The target was a ribosomal subunit interface protein from Actinosynnema, or possibly one domain of it: MSKAREIVNMQLSLARRVPEAAREYAGVKIGCLGKYAPGEVPFAMVRLSYDGPRRLVAHGTLHVDGHAVNADAGADTFIEVVDLLQDRLKAQLVKMHG

The starting binder was a nanobody of 121 residues: QVQLVESGGGLVQAGGSLRLSCAASGFTGRIIVMYWYRQAPGKEREWVAAINAGTGITRYADSVKGRFTISRDNAKNTVYLQMNSLKPEDTAVYYCNVFELLPGFRTEGYWGQGTQVTVSA

Predicted starting complex, target first:
Amino acid sequence: MSKAREIVNMQLSLARRVPEAAREYAGVKIGCLGKYAPGEVPFAMVRLSYDGPRRLVAHGTLHVDGHAVNADAGADTFIEVVDLLQDRLKAQLVKMHG
Amino acid sequence: QVQLVESGGGLVQAGGSLRLSCAASGFTGRIIVMYWYRQAPGKEREWVAAINAGTGITRYADSVKGRFTISRDNAKNTVYLQMNSLKPEDTAVYYCNVFELLPGFRTEGYWGQGTQVTVSA
């Protein structure tokens, strides 16, 4: 059991037009989810891309105890889409071992 | 259909070494991460090691750092666990756990049936 557990093995993939600022924001927001997991999260992957000219889509997957926690979200800004993705992943982690 | 076949388990004295193998086949998507887990009698299953199939980056649980090495043969879709300086507390069933990337940027994991490792004092 680690204090302030952060997900350090995170693969962030940004499509060409996604602002680079989204990388740090997503890393921090999704990385903080380790503290909600019932055990180690040895892998996470997040992809941000556009679906059309202004709509962002985020996909995320976390691995916990040999199971995948998958979620996606859509929004018009990278802050909104990452926050929504975080909420959806968090909800699944809390239910996983509640 | 996905198949994971583990081998290399056995009985060894403390301080000894073993090498586990897990051959993966039947995936329709790309393998992205491969893991070893273990479960000792009466305990919860625990993560041991991970290797990212694309980047080659490895990670280890604190209890095995410096003693265990995970590696992969990309050509054969085989993952290995080299276990050195074995201790009685390493006694467990060791499981291979492999994830593929599926459409929609989703991942799905599969388990092998396990191989027994027993370390005598």

The site lay across the target's strands, around Phe43, Met45, Thr61, His63 and Asn70, and extended to the loop residues Pro42, Asp65 and Gly66. All three of the nanobody's CDR loops reached it, as did part of the framework. Positions are counted sequentially along each chain, not by an antibody scheme. Every substitution below was made in the nanobody, and the residues it touched belonged to the target. Nothing was measured: the structures, and every effect on binding, came from computational prediction.

## Variant 1: positions 35 and 99

We began with Tyr35 to Leu in CDR1 and Phe99 to Ala in CDR3. Tyr35 lay against the target's Pro42 and His63 and hydrogen-bonded to the histidine, while Phe99 covered His63, Gly66, His67 and Ala68. The pair was predicted to destabilize the complex greatly. Leu35 kept the packing without the hydrogen bond, and Ala99 only grazed His63. The binder's Asn97 picked up bonds to His63 and Gly66, but Thr107 lost its bond to His63. Removing both rings probably left this patch poorly covered.

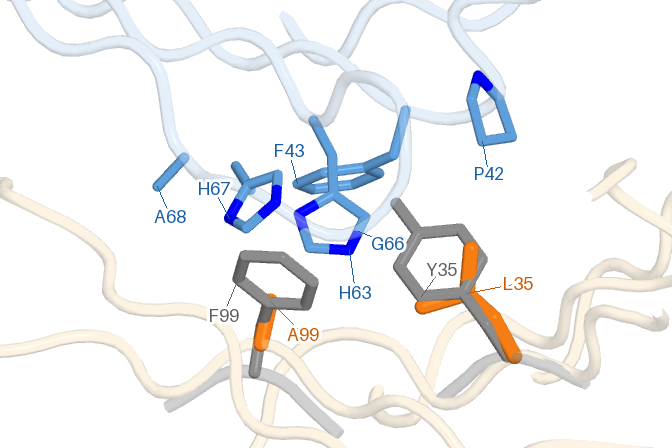
Tyr35 to Leu and Phe99 to Ala near the target's Pro42, His63 and Gly66, with old side chains gray, new ones orange and target residues blue. The close-ups each come from a single predicted structure, whose polar contacts are dashed; the text goes by what most predictions agree on, which may be fewer bonds.

## Variant 2: positions 35 and 97

Next came Tyr35 to Ala with Asn97 to His. The tyrosine bonded to His63, whereas Asn97, in CDR3, just brushed Gly66. The prediction was a strongly destabilized complex, with no reliable placement of the nanobody. Alanine could supply neither the ring nor the hydroxyl, though the histidine may also have contributed.

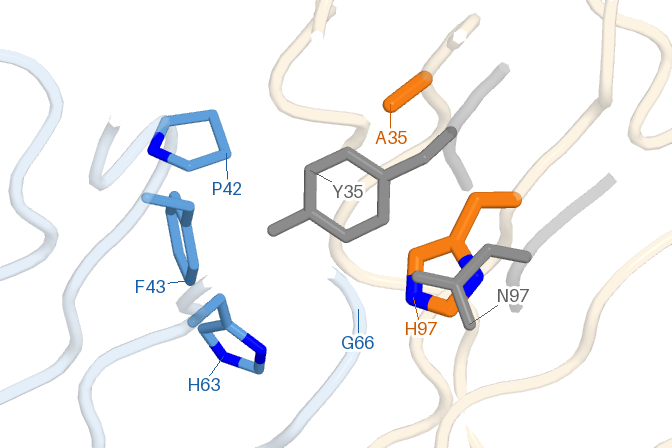
Tyr35 to Ala and Asn97 to His beside the target's Pro42, His63 and Gly66.

## Variant 3: positions 59 and 97

Arg59 to Ile changed a CDR2 residue resting on the target's Val8 and Asn9, and Asn97 to Gly removed the side chain near Gly66. Together they were predicted to destabilize the complex severely. The binding geometry became uncertain, so contacts could not show which substitution mattered.

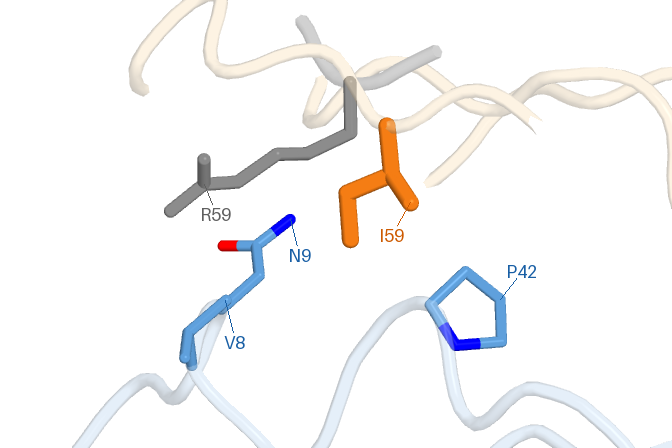
Arg59 to Ile near the target's Val8, Asn9 and Pro42.

## Variant 4: positions 35, 99 and 104

Tyr35 to Val and Phe99 to Asp replaced both rings on His63, while Gly104 to Ile altered a CDR3 residue whose backbone bonded to the target's His59. A large predicted destabilization followed. Val35 touched only His63. Asp99 hydrogen-bonded to it but gave up Gly66, His67 and Ala68, and Ile104 held no lasting contact. New polar bonds apparently could not make up for the lost coverage.

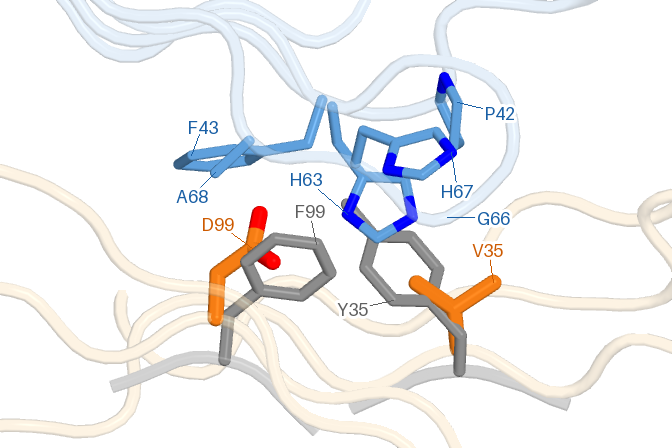
Phe99 to Asp and Tyr35 to Val around the target's Pro42, His63, Gly66 and Ala68.

## Variant 5: positions 35 and 97

Tyr35 to Arg and Asn97 to Asp put charges where neutral residues had met Pro42, His63 and Gly66. This was predicted to destabilize the complex sharply, and no trustworthy arrangement emerged. Burying charges there may have been costly.

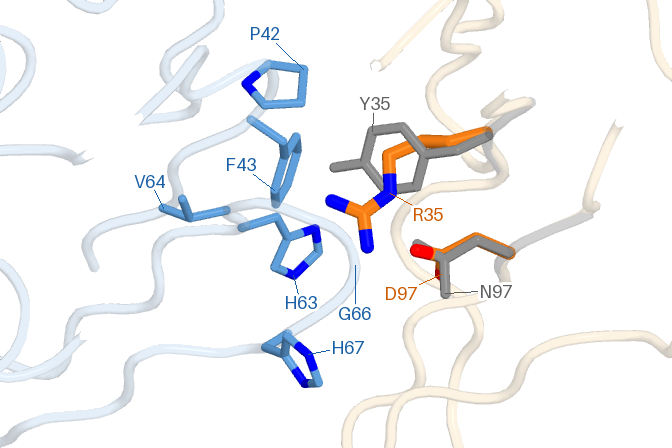
Tyr35 to Arg and Asn97 to Asp, laid onto the earlier design's pose, near the target's Pro42, His63 and Gly66.

## Variant 6: positions 30, 32 and 33

Within CDR1 came Arg30 to Glu, Ile32 to Val and Val33 to Thr. Arg30 had no persistent partner, Ile32 touched the target's Phe43, and Val33 touched Phe43 and His63. The trio was predicted to stabilize the complex and became the running best. Val32 reached Met45 as well as Phe43, Thr33 added a hydrogen bond to His63, and Glu30 stayed clear of the target. Small branched side chains seemed to fit here, although no substitution could take the credit alone.

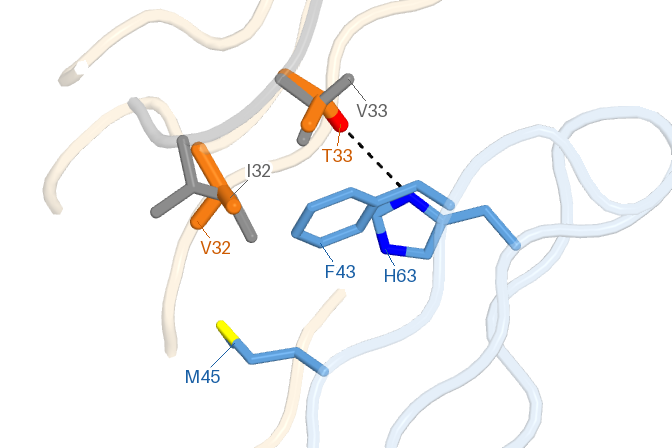
Val33 to Thr and Ile32 to Val against the target's Phe43, Met45 and His63.

## Variant 7: positions 52 and 59

In CDR2, Asn52 to Val replaced a residue hydrogen-bonded to the target's Gln11, and Arg59 to Ile replaced one lying on Asn9. The complex was predicted to be more stable, and both were carried forward. Val52 traded the bond for contact with Phe43, and Ile59 rested on Val8 and Asn9. Nonpolar packing plausibly outweighed the lost bond. In hindsight, Asn97 to Gly became the likelier cause of variant 3's outcome.

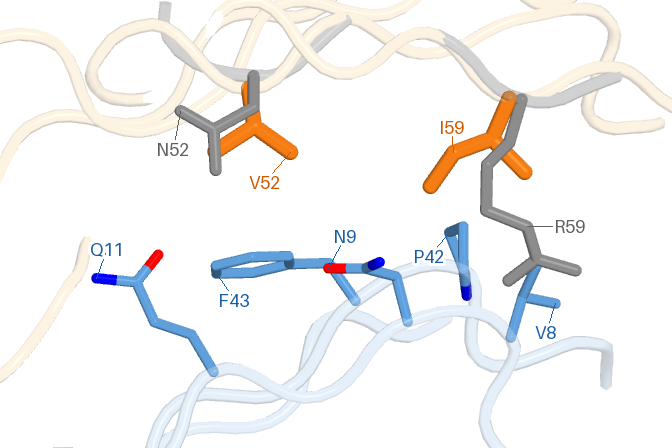
Arg59 to Ile and Asn52 to Val near the target's Val8, Asn9, Gln11 and Phe43.

## Variant 8: positions 59 and 105

Ile59 to Gln changed the residue on Val8 and Asn9. With it came Phe105 to His in CDR3, where the ring spanned the target's Met45, Val46, Arg47 and His59. Predicted stability was essentially unchanged, so the running best stood. Gln59 retained Val8, while His105 left Met45 and Val46 but hydrogen-bonded to Arg47. That bond may have offset the lost packing.

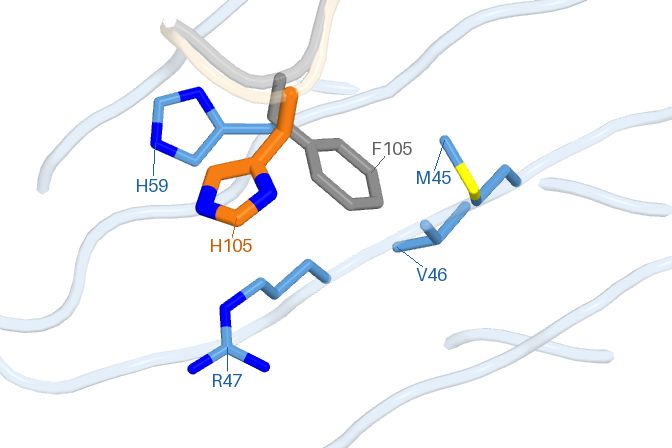
Phe105 to His beside the target's Met45, Val46, Arg47 and His59.

## Variant 9: positions 35, 99 and 105

Tyr35 to Ser, Phe99 to Lys and Phe105 to Trp exchanged the rings on His63 and the ring on Met45 and Arg47. The set was predicted to destabilize the complex greatly, leaving the nanobody's position unresolved. Stripping the rings from His63 could have been enough, so little was learned about tryptophan.

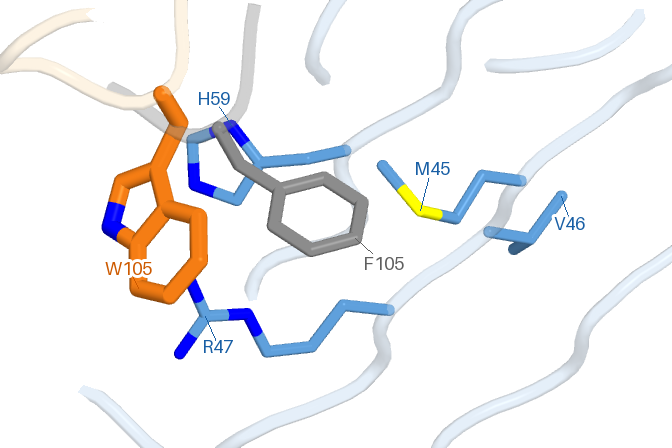
Phe105 to Trp, laid onto the earlier design's pose, by the target's Met45, Arg47 and His59.

## Variant 10: positions 35 and 109

Tyr35 to Leu returned to the residue on Pro42 and His63, now with Gly109 to His at a CDR3 position skimming Gly66. Predicted stability fell steeply, and no dependable pose was found. Phe99 was intact this time, which pointed to the missing tyrosine, to crowding from the histidine, or to both.

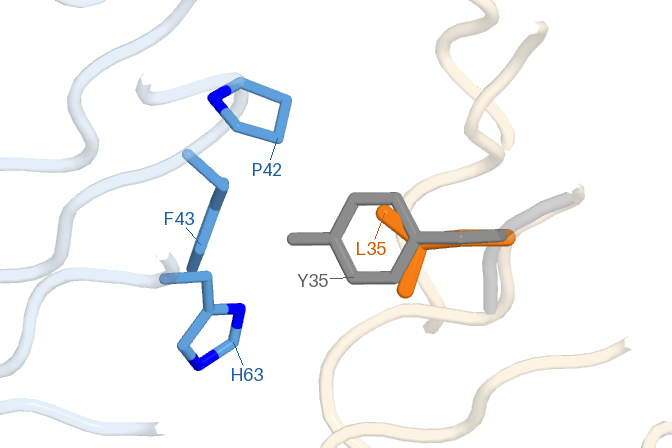
Tyr35 to Leu, laid onto the earlier design's pose, near the target's Pro42, Phe43 and His63.

## Variant 11: positions 106 and 107

Arg106 to Glu and Thr107 to Ser changed neighbors in CDR3. Arg106 leaned on the target's Asn70. Thr107 hydrogen-bonded to Thr61 and His63 through its side chain, and to Asn70 through its backbone. Strong destabilization of the complex was predicted. Yet all those contacts survived, so they did not explain the result. Glutamate may have been repelled by the target's nearby Asp72, or threonine's methyl group may have helped shape the loop.

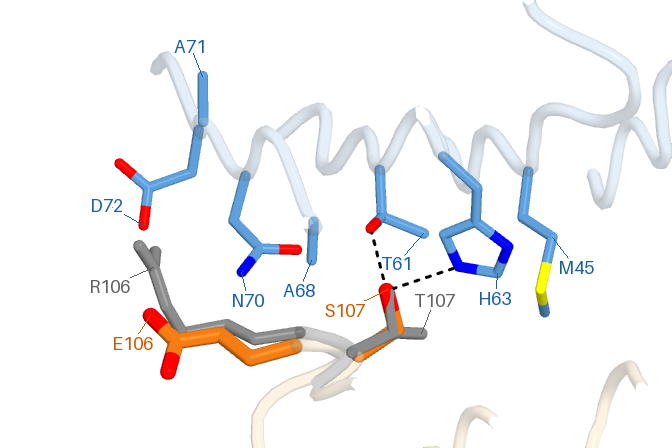
Thr107 to Ser and Arg106 to Glu near the target's Thr61, His63, Asn70 and Asp72.

## Variant 12: positions 33 and 106

Thr33 to Val restored the original residue where threonine touched Phe43 and bonded to His63, and Arg106 to Lys changed the residue on Asn70. This combination was predicted to stabilize the complex, making it the running best. Val33 touched only Phe43, and Lys106 kept both the Asn70 contact and the positive charge. The contacts gave no clear reason for the gain, but Thr33's hydrogen bond appeared dispensable.

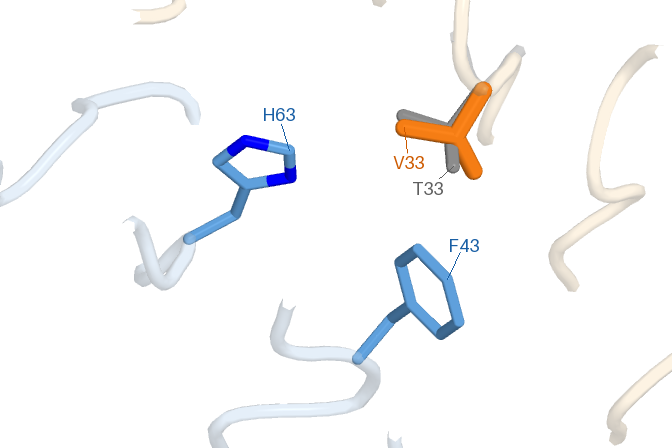
Thr33 to Val beside the target's Phe43 and His63.

## Variant 13: positions 35 and 107

Tyr35 to Arg and Thr107 to Asn replaced residues that each hydrogen-bonded to His63. The complex was predicted to be far less stable, and its geometry was left in doubt. Both newcomers could form hydrogen bonds, but their different shapes probably put the polar groups in unsuitable places.

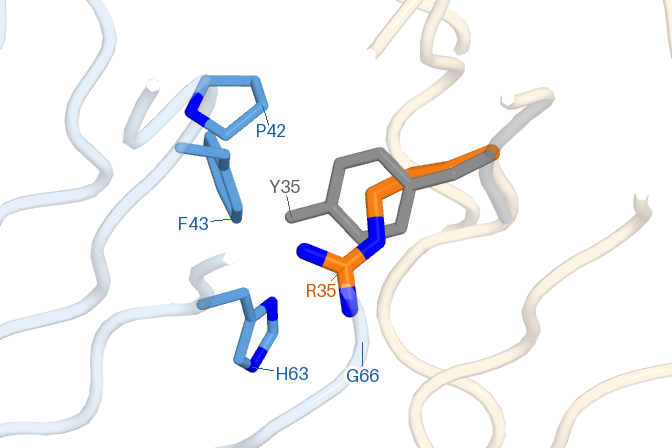
Tyr35 to Arg, laid onto the earlier design's pose, near the target's Pro42, His63 and Gly66.

## Variant 14: positions 32, 104 and 105

This variant combined Val32 to Pro, Gly104 to Tyr and Phe105 to Leu. Val32 touched the target's Met45, Gly104 grazed His59, and Phe105 spanned Met45 to Arg47 and His59. The substitutions were predicted to destabilize the complex. Pro32 and Leu105 kept the same partners, and Tyr104 even added packing and a backbone bond to His59. The cost was not visible in the contacts and may have been loop strain from gaining proline or losing glycine.

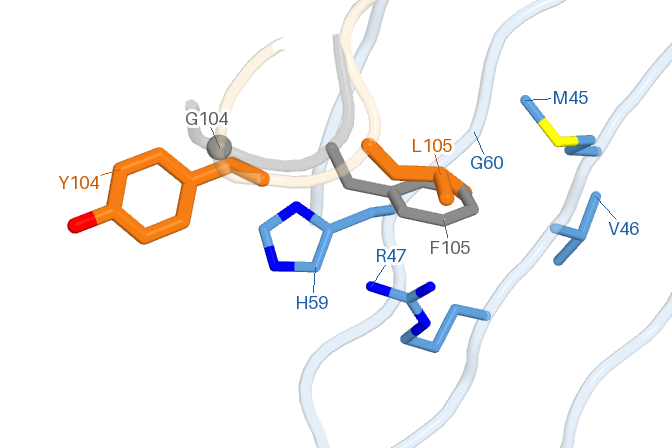
Phe105 to Leu and Gly104 to Tyr against the target's Met45, Arg47 and His59.

## Variant 15: positions 35, 107 and 108

Tyr35 to His and Thr107 to Pro again changed partners of His63, and Glu108 to Ser changed a CDR3 residue at the edge of Ala68. The predicted effect was strongly destabilizing. His35 still bonded to His63, but Pro107 merely touched Asn70, and Ser108 had no stable contact. The framework's Arg45 also lost its salt bridge to the target's Asp65. Proline, lacking both a hydroxyl and a backbone NH, plausibly undid the threonine's network.

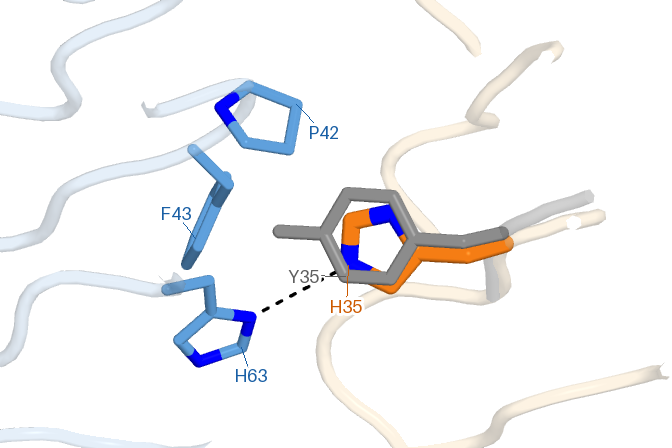
Tyr35 to His near the target's Pro42, Phe43 and His63.

## Variant 16: positions 99 and 107

Phe99 to Met replaced the ring over His63 and Gly66 to Ala68, and Thr107 to Leu replaced the partner of Thr61, His63 and Asn70. They were predicted to destabilize the complex heavily, and the nanobody could not be placed with confidence. Nonpolar bulk was probably no substitute for a flat ring and a hydroxyl.

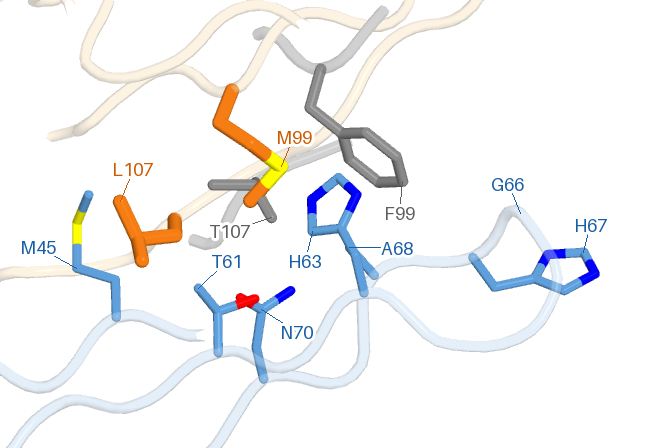
Thr107 to Leu and Phe99 to Met near the target's Thr61, His63, Gly66 and Asn70.

## Variant 17: positions 59 and 99

Ile59 to Tyr enlarged a residue now touching Asn9 and Phe43, while Phe99 to Leu shrank the one over His63 and Gly66 to Ala68. The prediction showed a much less stable complex with no well-defined pose. Earlier variants cast suspicion on the loss of Phe99, though Tyr59 might also have been too bulky.

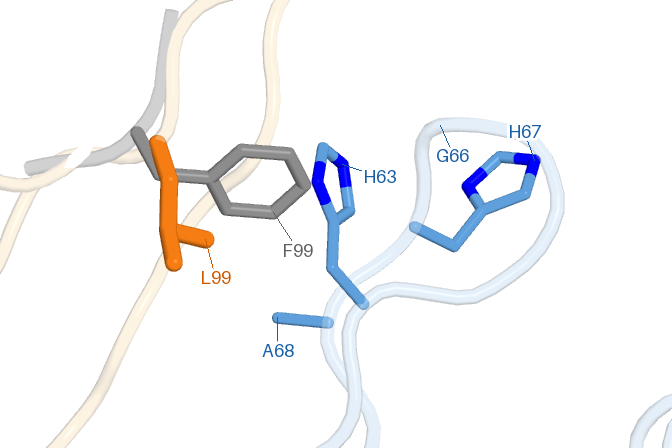
Phe99 to Leu beside the target's His63, Gly66, His67 and Ala68.

## Variant 18: positions 35, 97 and 99

Tyr35 to Gly, Asn97 to Tyr and Phe99 to Asn rearranged the residues facing Pro42, His63 and Gly66. This was predicted to destabilize the complex greatly, again without a credible binding mode. A ring at 97 apparently could not stand in for those at 35 and 99.

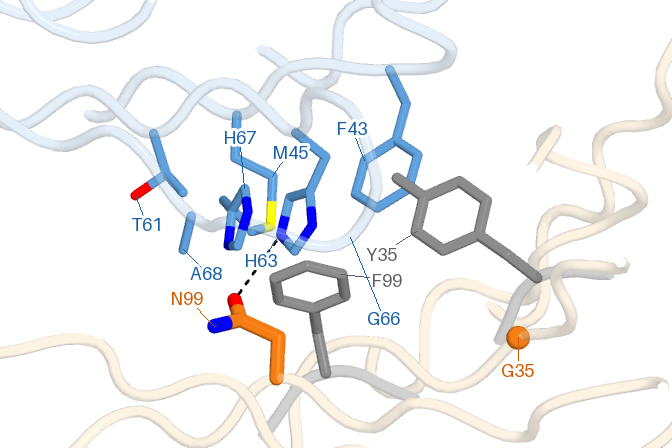
Phe99 to Asn and Tyr35 to Gly around the target's Phe43, His63, Gly66 and Ala68.

## Variant 19: positions 35, 59 and 106

Tyr35 to Gly, Ile59 to Lys and Lys106 to Glu changed the residues on Pro42 and His63, on Asn9 and Phe43, and on Asn70, respectively. A large loss of stability was predicted. Gly35 no longer engaged the target, Lys59 touched only Val8, and Glu106 stayed on Asn70. The vacancy at 35 was a likely cause, and the charge reversal may have added to it.

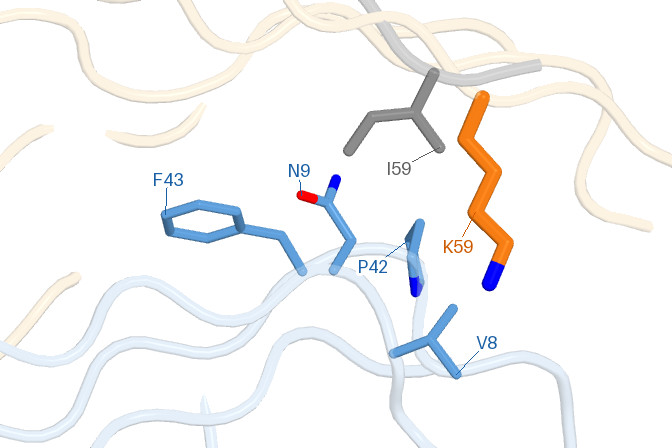
Ile59 to Lys near the target's Val8, Asn9 and Phe43.

## The overall best design

The best design was variant 12: QVQLVESGGGLVQAGGSLRLSCAASGFTGEIVVMYWYRQAPGKEREWVAAIVAGTGITIYADSVKGRFTISRDNAKNTVYLQMNSLKPEDTAVYYCNVFELLPGFKTEGYWGQGTQVTVSA

It differed from the start by Arg30 to Glu, Ile32 to Val, Asn52 to Val, Arg59 to Ile and Arg106 to Lys. It was predicted to form a far more stable complex, with a confidently modelled interface.

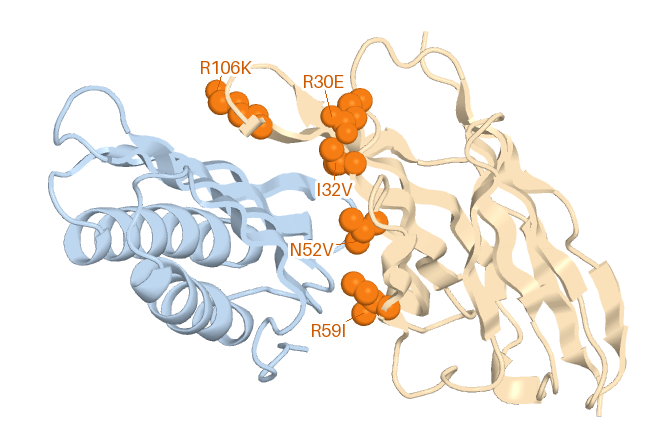
The whole final complex, with the target pale blue, the binder pale orange and the side chains that differ from the start as orange spheres.

## What this target wants from a binder

The predictions favored surrounding the target's His63 with the binder's Tyr35, Phe99 and Thr107: a ring with a hydroxyl, a broad flat ring, and a small branched hydrogen-bonding residue. Every variant that altered any of them fared far worse, although none did so in isolation. The unaltered framework supported this center, with Trp47 on the target's Glu40 and Pro42, and Tyr37, Arg45 and Trp111 at the loop carrying Asp65.

Around that center, the predictions favored compact nonpolar side chains at binder positions 32, 33, 52 and 59, facing the target's Met45, Phe43 and Asn9. They also favored a positive residue at 106 and a ring at 105, where histidine seemed a workable alternative to phenylalanine. On this evidence, the things to avoid were losing the rings at 35 and 99, replacing Thr107, placing glutamate at 106 and, more tentatively, disturbing Asn97 or the CDR3 glycines, even though they hardly touched the target.